The target is a thioesterase superfamily protein from Sphingobacteriaceae.

Target sequence: MNIDSYHYKTNIPIRFGDLNAFGVVNNDVFLTYFEMAHSGYWRQIVNWKSVSKGIIIQNAEINYKKPVRFNDELFAYVKISNLRNCSFEVDYILTILHAGEEDVCTTGKTVCVFFNYNTNKPERIPAIERQKMIDFEALVY

Starting nanobody, numbered sequentially along the chain: EVQLVESGGGLVQTGDSLRLSCAASGSVIGSNTNAWFRQAPGKQRELVARVERSGSIEYADFAKVRFTISRDTAKQTVYLQMSSLRPEDTAVYYCAVIGLNTPYWGQGTQVTVSS

Here is the predicted structure of the unmutated complex.
């Protein structure tokens, strides 16, 4: 994993309700963690504010490498990896910090579509927001 | 707050070389992705080259042979060596430091290549 190519990092709060009976975060919760992290990216880097248009997830891949527990300090790294007209791919690395070292615990990818909730259709990513992603990710194209 | 100051731009002839410099006011070169972008009149800003924290370098196709990005962490400066300049290289060139969650941009330096 090349974490050095990621420019966005955020803390992920683990909630008591995320845990199973064994004190381990349920596998299905990690998609919520991805959405929390990407929502932060979308708000902070892209500065998106509309409620009538937004992102929907078309596809998700999640690879579980290490269990996560309530007292773990969890971080998410987010990167836009493939930028198309109406859609883009988001790569995720989740880490847990232990004794000053970050260990990768989860990786994943989502395919996201820019979507108009009023027309119920995909739309082109607006040029300004597209440029913000290109600039922040330093994409070659 | 980090300030980036580009220098080395100017008017040159086709075939000339130029070296652009970007001096950072803080200790941000080497510990972040450092990049050069350019924006020609009427066009969208585009990446020219980047160097990641690891030292990995990527170039846009138009820059791959003719331009070289480098950095000096001791001087907190990033460079763009441009060779065999063409009129289509005419643009404002911007230095960027892409920190974790926070990008910084210079004000840009004009490069004009006459035919």
């Amino acid at each position: 994993m090349n974490i050095d190519s990621y420019h966005y990092k955020t803390n992920i709060p683990i909630r008591f309700g995320d845990l199973n009976a064994f004190g381990v975060v349920n596998n299905d919760v990690f998609l919520t963690y991805f959405e929390m992290a990407h929502s932060g990216y979308w708000r902070q880097i892209v500065n998106w504010k509309s409620v009538s248009k937004g992102i929907i997830i078309q596809n998700a891949e999640i690879n579980y490498k290490k269990p996560v527990r309530f007292n773990d300090e969890l971080f998410a790294y987010v990167k836009i990896s493939n930028l198309r007209n109406c859609s883009f791919e988001v790569d995720y690395i989740l880490t847990i910090l232990h004794a000053g070292e970050e260990d990768v615990c989860t990786t994943g990818k989502t395919v996201c579509v820019f979507f108009n909730y009023n027309t119920n259709k995909p739309e082109r990513i607006p040029a300004i927001e597209r440029q913000k992603m290109i600039d922040f990710e330093a994409l070659v194209y | 707050e980090v300030q980036l100051v580009e220098s080395g731009g100017g008017l040159v002839q086709t075939g000339d070389s130029l070296r652009l410099s970007c001096a950072a006011s803080g200790s941000v070169i080497g510990s972040n992705t450092n990049a050069w972008f350019r924006q020609a009149p009427g066009k969208q800003r585009e990446l020219v080259a980047r160097v990641e924290r690891s030292g990995s370098i990527e170039y846009a196709d138009f820059a791959k042979v003719r331009f070289t990005i480098s950095r000096d962490t001791a001087k907190q400066t990033v460079y763009l060596q441009m060779s065999s300049l063409r009129p289509e290289d005419t643009a404002v060139y911007y230095c960027a430091v892409i920190g974790l969650n926070t990008p910084y941009w210079g004000q840009g330096t004009q490069v004009t290549v006459s035919s």

All structures and binding effects described here were predicted computationally, not measured at the bench.

## Candidate 1: N101T

With N101T in CDR3, predicted affinity fell sharply against the starting design, which remained the template. The asparagine had rested against target Y8 and hydrogen-bonded to the backbone of K9, while its own backbone paired with that of H7. The variant could not be placed reliably; perhaps a β-branched side chain fits poorly beside this pairing.

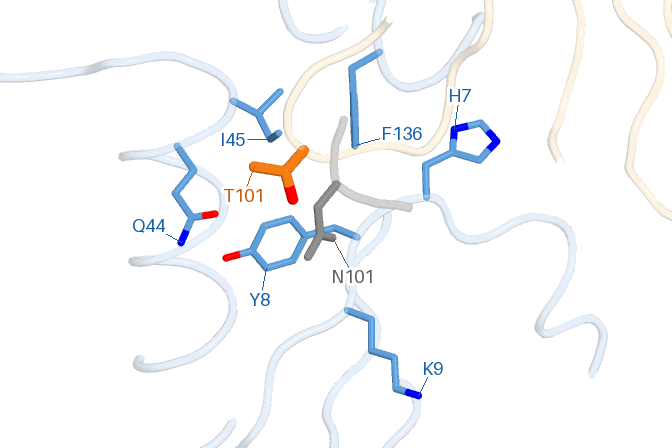
N101T laid onto the template's pose, with the old side chain gray, the new one orange and target residues, including H7, Y8 and K9, blue. Here and below, any dashes link polar atoms that lie close in one sampled model; some don't hold up in repeat predictions, and the text doesn't count them.

## Candidate 2: N101S

N101S also brought a steep fall in predicted affinity, and left the binding mode uncertain. Serine is polar and unbranched, so branching could not explain both losses. Like threonine, it may be too short to reach the target's K9 backbone.

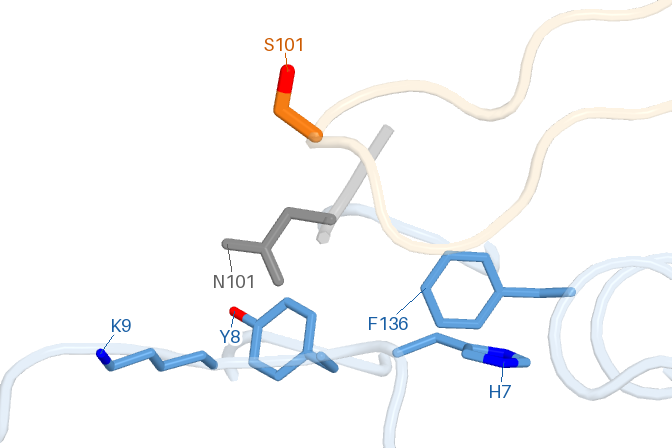
N101S superposed on the template's pose, beside target H7, Y8, K9 and F136.

## Candidate 3: T33G

Predicted affinity fell heavily with the CDR1 swap T33G. Threonine had both touched and hydrogen-bonded to target H7. No dependable complex emerged for glycine, plausibly because it has no side chain for either job.

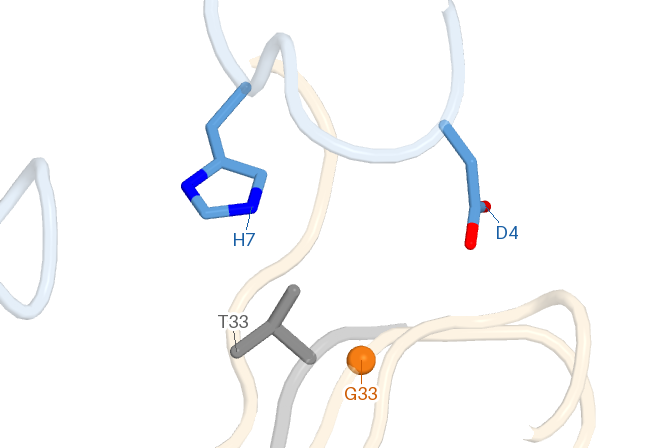
T33G near target D4 and H7.

## Candidate 4: N101L

N101L sent predicted affinity far below the template's, with no trustworthy placement. Leucine is close to asparagine in size, but its side chain cannot hydrogen-bond, suggesting that filling the space beside target K9 was not enough.

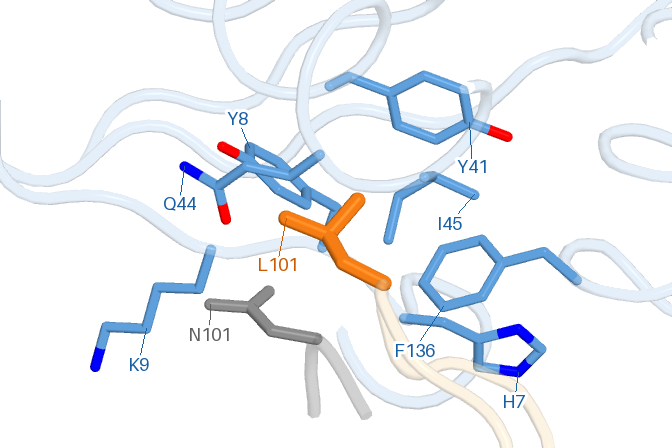
N101L overlaid on the template's pose, with target residues including H7, Y8, K9 and Y41.

## Candidate 5: I98V

The conservative CDR3 swap I98V caused a large fall in predicted affinity. Isoleucine had lain against the rings of target H7 and F136. Valine, a carbon smaller, may not bridge them, though the variant's structure was too uncertain to confirm this.

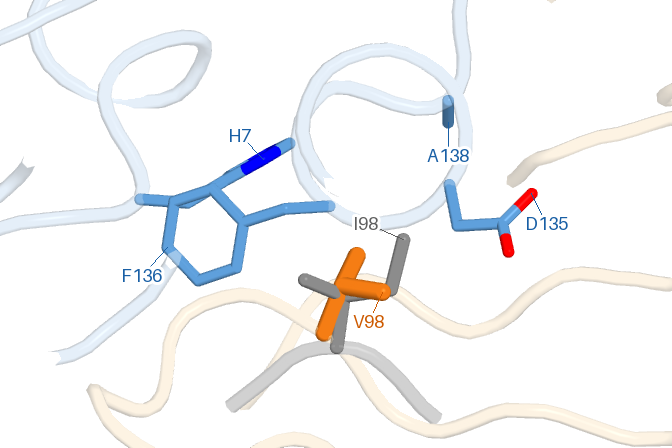
I98V among target H7, D135, F136 and A138.

## Candidate 6: Y59F

Y59F in CDR2 left predicted affinity about level and was not kept. Either ring only grazed target V140, so the hydroxyl seemed to matter little.

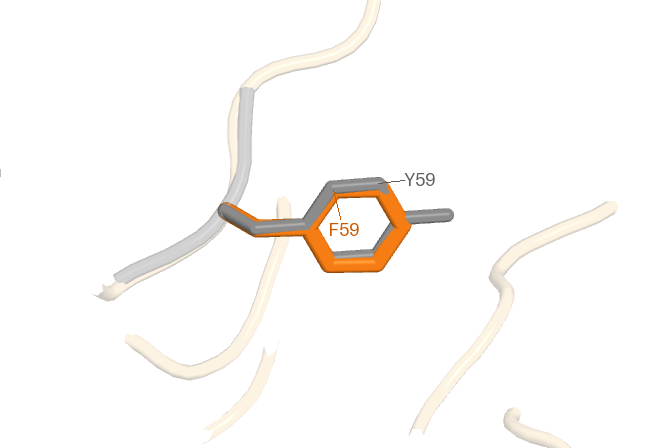
Y59F, with no target residue near enough to draw.

## Candidate 7: E58V

Predicted affinity rose with E58V in CDR2, and this candidate became the template. Valine, like glutamate before it, merely brushed target V140, so the contacts did not explain the gain. Removing a charge near a hydrophobic residue may have helped.

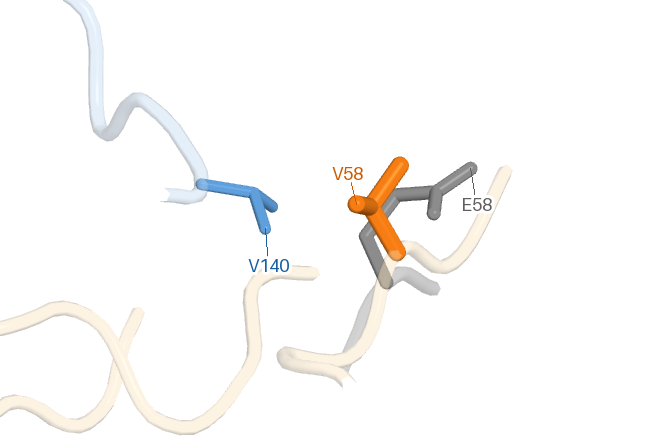
E58V beside target V140.

## Candidate 8: T33Y

On the new template, T33Y made predicted affinity fall sharply. Tyrosine still touched target H7 and reached A138, but the hydrogen bond to H7 was gone. Binder L47, R50 and E52 also lost their packing against target L139, A138 and S5, respectively, as though the bulky ring had wedged the surfaces apart.

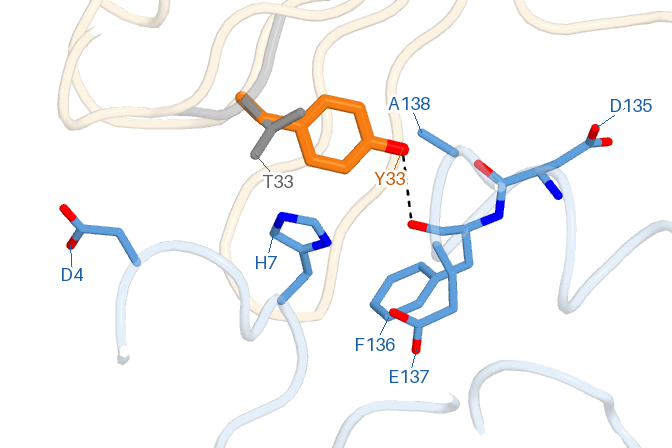
T33Y with target residues including H7, F136 and A138.

## Candidate 9: R53Y

A large fall in predicted affinity followed R53Y in CDR2. Arginine had leaned on target D4 and formed a salt bridge with it. Neutral tyrosine cannot supply that charge pairing, which may be why no convincing binding mode was found.

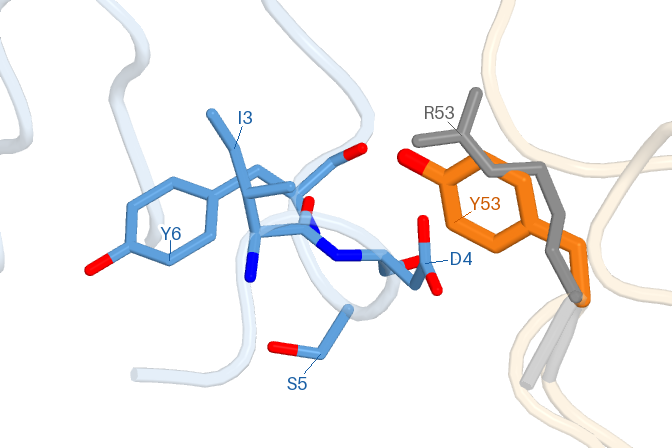
R53Y laid onto the template's pose, by target I3, D4, S5 and Y6.

## Candidate 10: N101Q

Predicted affinity fell with N101Q. Glutamine retained an amide but gave up the contacts with target H7, Y8 and K9, only skimming Q44 and I45. Elsewhere, binder E52 traded target S5 for contact with D4 and a hydrogen bond to H7, and binder S54 gained a backbone hydrogen bond to D4. Binder R53 and L100 lost their packing against D4 and H7, respectively. The extra methylene apparently put the amide out of register.

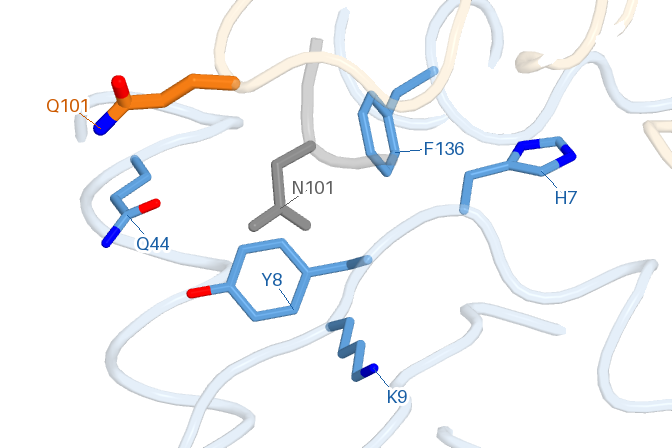
N101Q amid target H7, Y8, K9, Q44 and F136.

## Candidate 11: P103Q

P103Q in CDR3 produced a rise in predicted affinity and joined E58V in the template. Glutamine sat against target F136 as proline had, while binder L100 gained contact with target Y77. Releasing proline's backbone constraint may have let the loop settle more favorably.

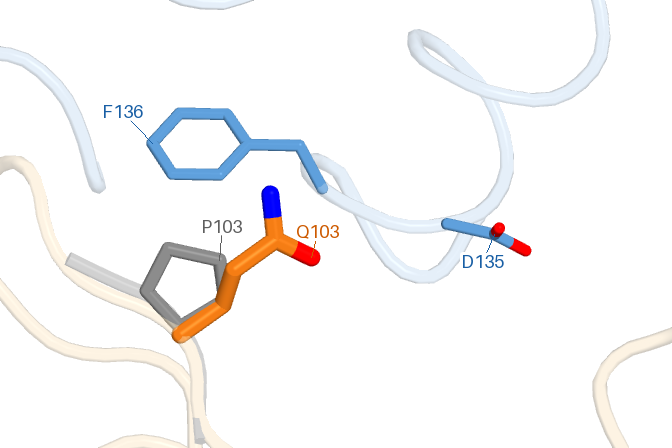
P103Q next to target D135 and F136.

## Candidate 12: R50G

With R50G in CDR2, predicted affinity fell. Arginine had lain against target A138 and hydrogen-bonded to its backbone, whereas glycine made no lasting contact. A long hydrogen-bond donor seemed useful for spanning this gap.

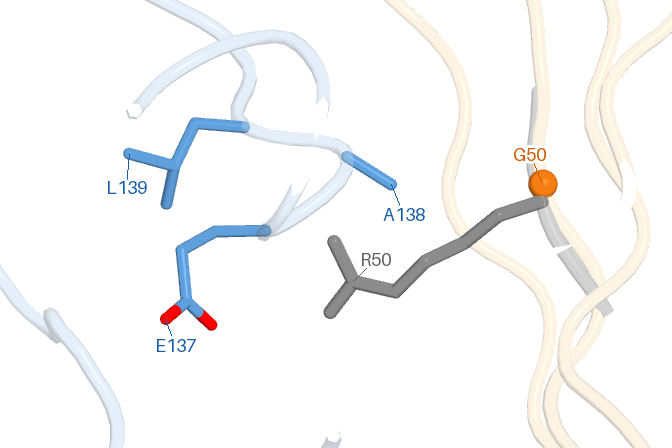
R50G opposite target E137, A138 and L139.

## Candidate 13: V58G

Predicted affinity held about steady with V58G, and valine stayed in the template. Both residues made only glancing contact with target V140. The earlier gain here therefore probably owed more to losing glutamate than to adding valine.

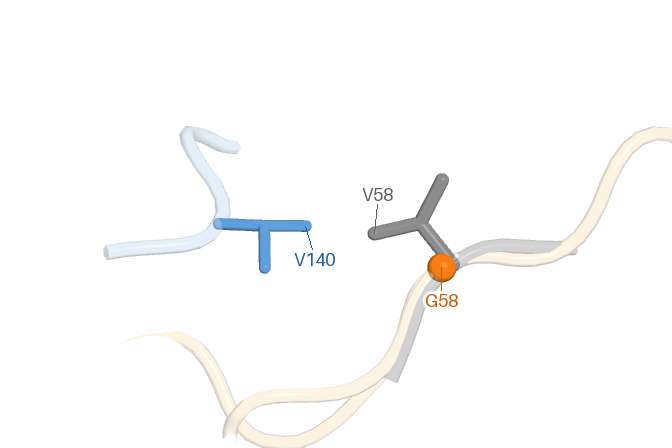
V58G near target V140.

## Candidate 14: N101Y

N101Y drove predicted affinity steeply down. Tyrosine still hydrogen-bonded to the target's K9 backbone, but lost the backbone pairing with H7 and the contact with Y8. A bond to K9 was apparently insufficient when the residue was too large for the site.

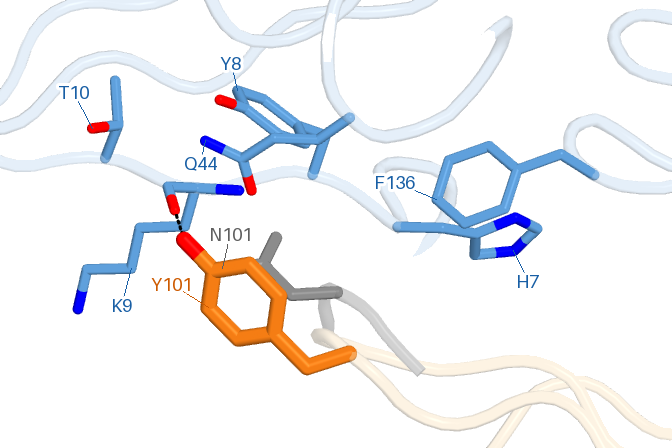
N101Y with target residues including H7, Y8, K9 and T10.

## Candidate 15: A35R

Predicted affinity fell a long way with A35R in CDR1. Alanine had scarcely reached target A138; arginine pressed against it and hydrogen-bonded to target H7 and the backbones of D135 and F136. However, binder T33 lost its hydrogen bond to H7, and binder L47 and R50 lost their packing against L139 and A138, respectively. The new contacts seemingly displaced more valuable ones.

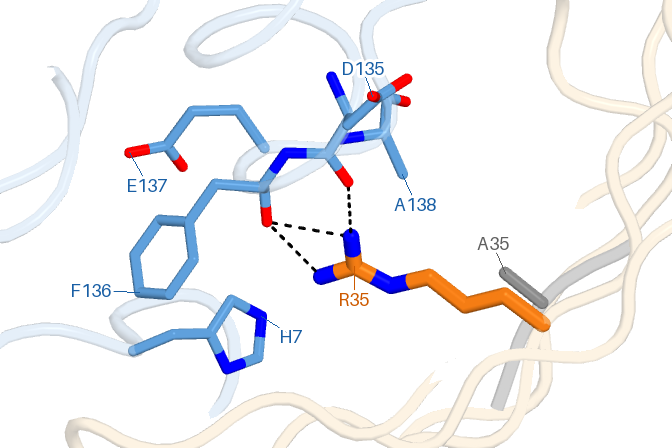
A35R among target H7, D135, F136, E137 and A138.

## Candidate 16: T102R

T102R in CDR3 left predicted affinity essentially unchanged and was not carried forward. Neither side chain did more than graze target F136, consistent with a position that has room for added bulk and charge.

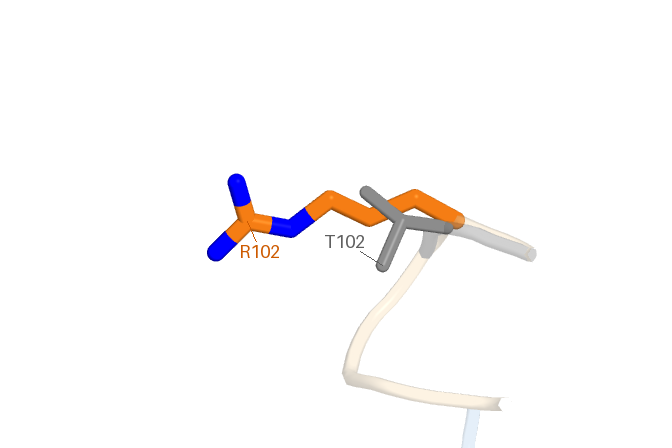
T102R, with no target residue within drawing distance.

## The final design

The best design was E58V/P103Q, with predicted affinity far above that of the start and a confidently modelled interface.

Final sequence: EVQLVESGGGLVQTGDSLRLSCAASGSVIGSNTNAWFRQAPGKQRELVARVERSGSIVYADFAKVRFTISRDTAKQTVYLQMSSLRPEDTAVYYCAVIGLNTQYWGQGTQVTVSS

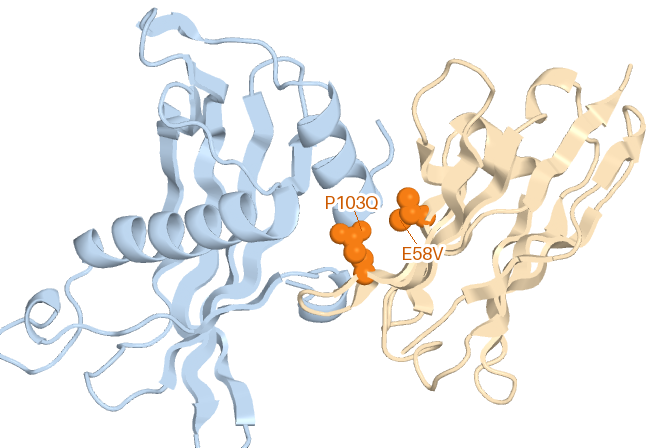
The whole final complex, with the target pale blue, the binder pale orange and the E58V/P103Q side chains as orange spheres.

## What the predictions favor

The modelled interface joined the target's N-terminal stretch, I3 to K9, with its C-terminal stretch, Q131 to V140. Around target H7, the predictions favored closely fitted binder residues: a small hydrogen-bonding threonine at 33, a hydrophobic isoleucine reaching to F136 at 98, and asparagine's short amide at 101, which no tested replacement matched. They also favored arginine at binder 53, against the acidic target D4, and at binder 50, against the A138 backbone.

Binder framework residues F37, L47 and W105 covered the C-terminal stretch, and R45 formed a salt bridge with target D135. These were never swapped, nor were binder E52, S54 and L100, so their preferences remain unknown.

The predicted gains came from an uncharged residue at binder 58 and glutamine in place of proline at 103, while 59 and 102 tolerated the swaps tried. The predictions argue against trimming the side chains at 33, 50, 98 and 101, losing the positive charge at 53, or forcing bulk into 33, 35 or 101, even when the larger residue makes contacts of its own.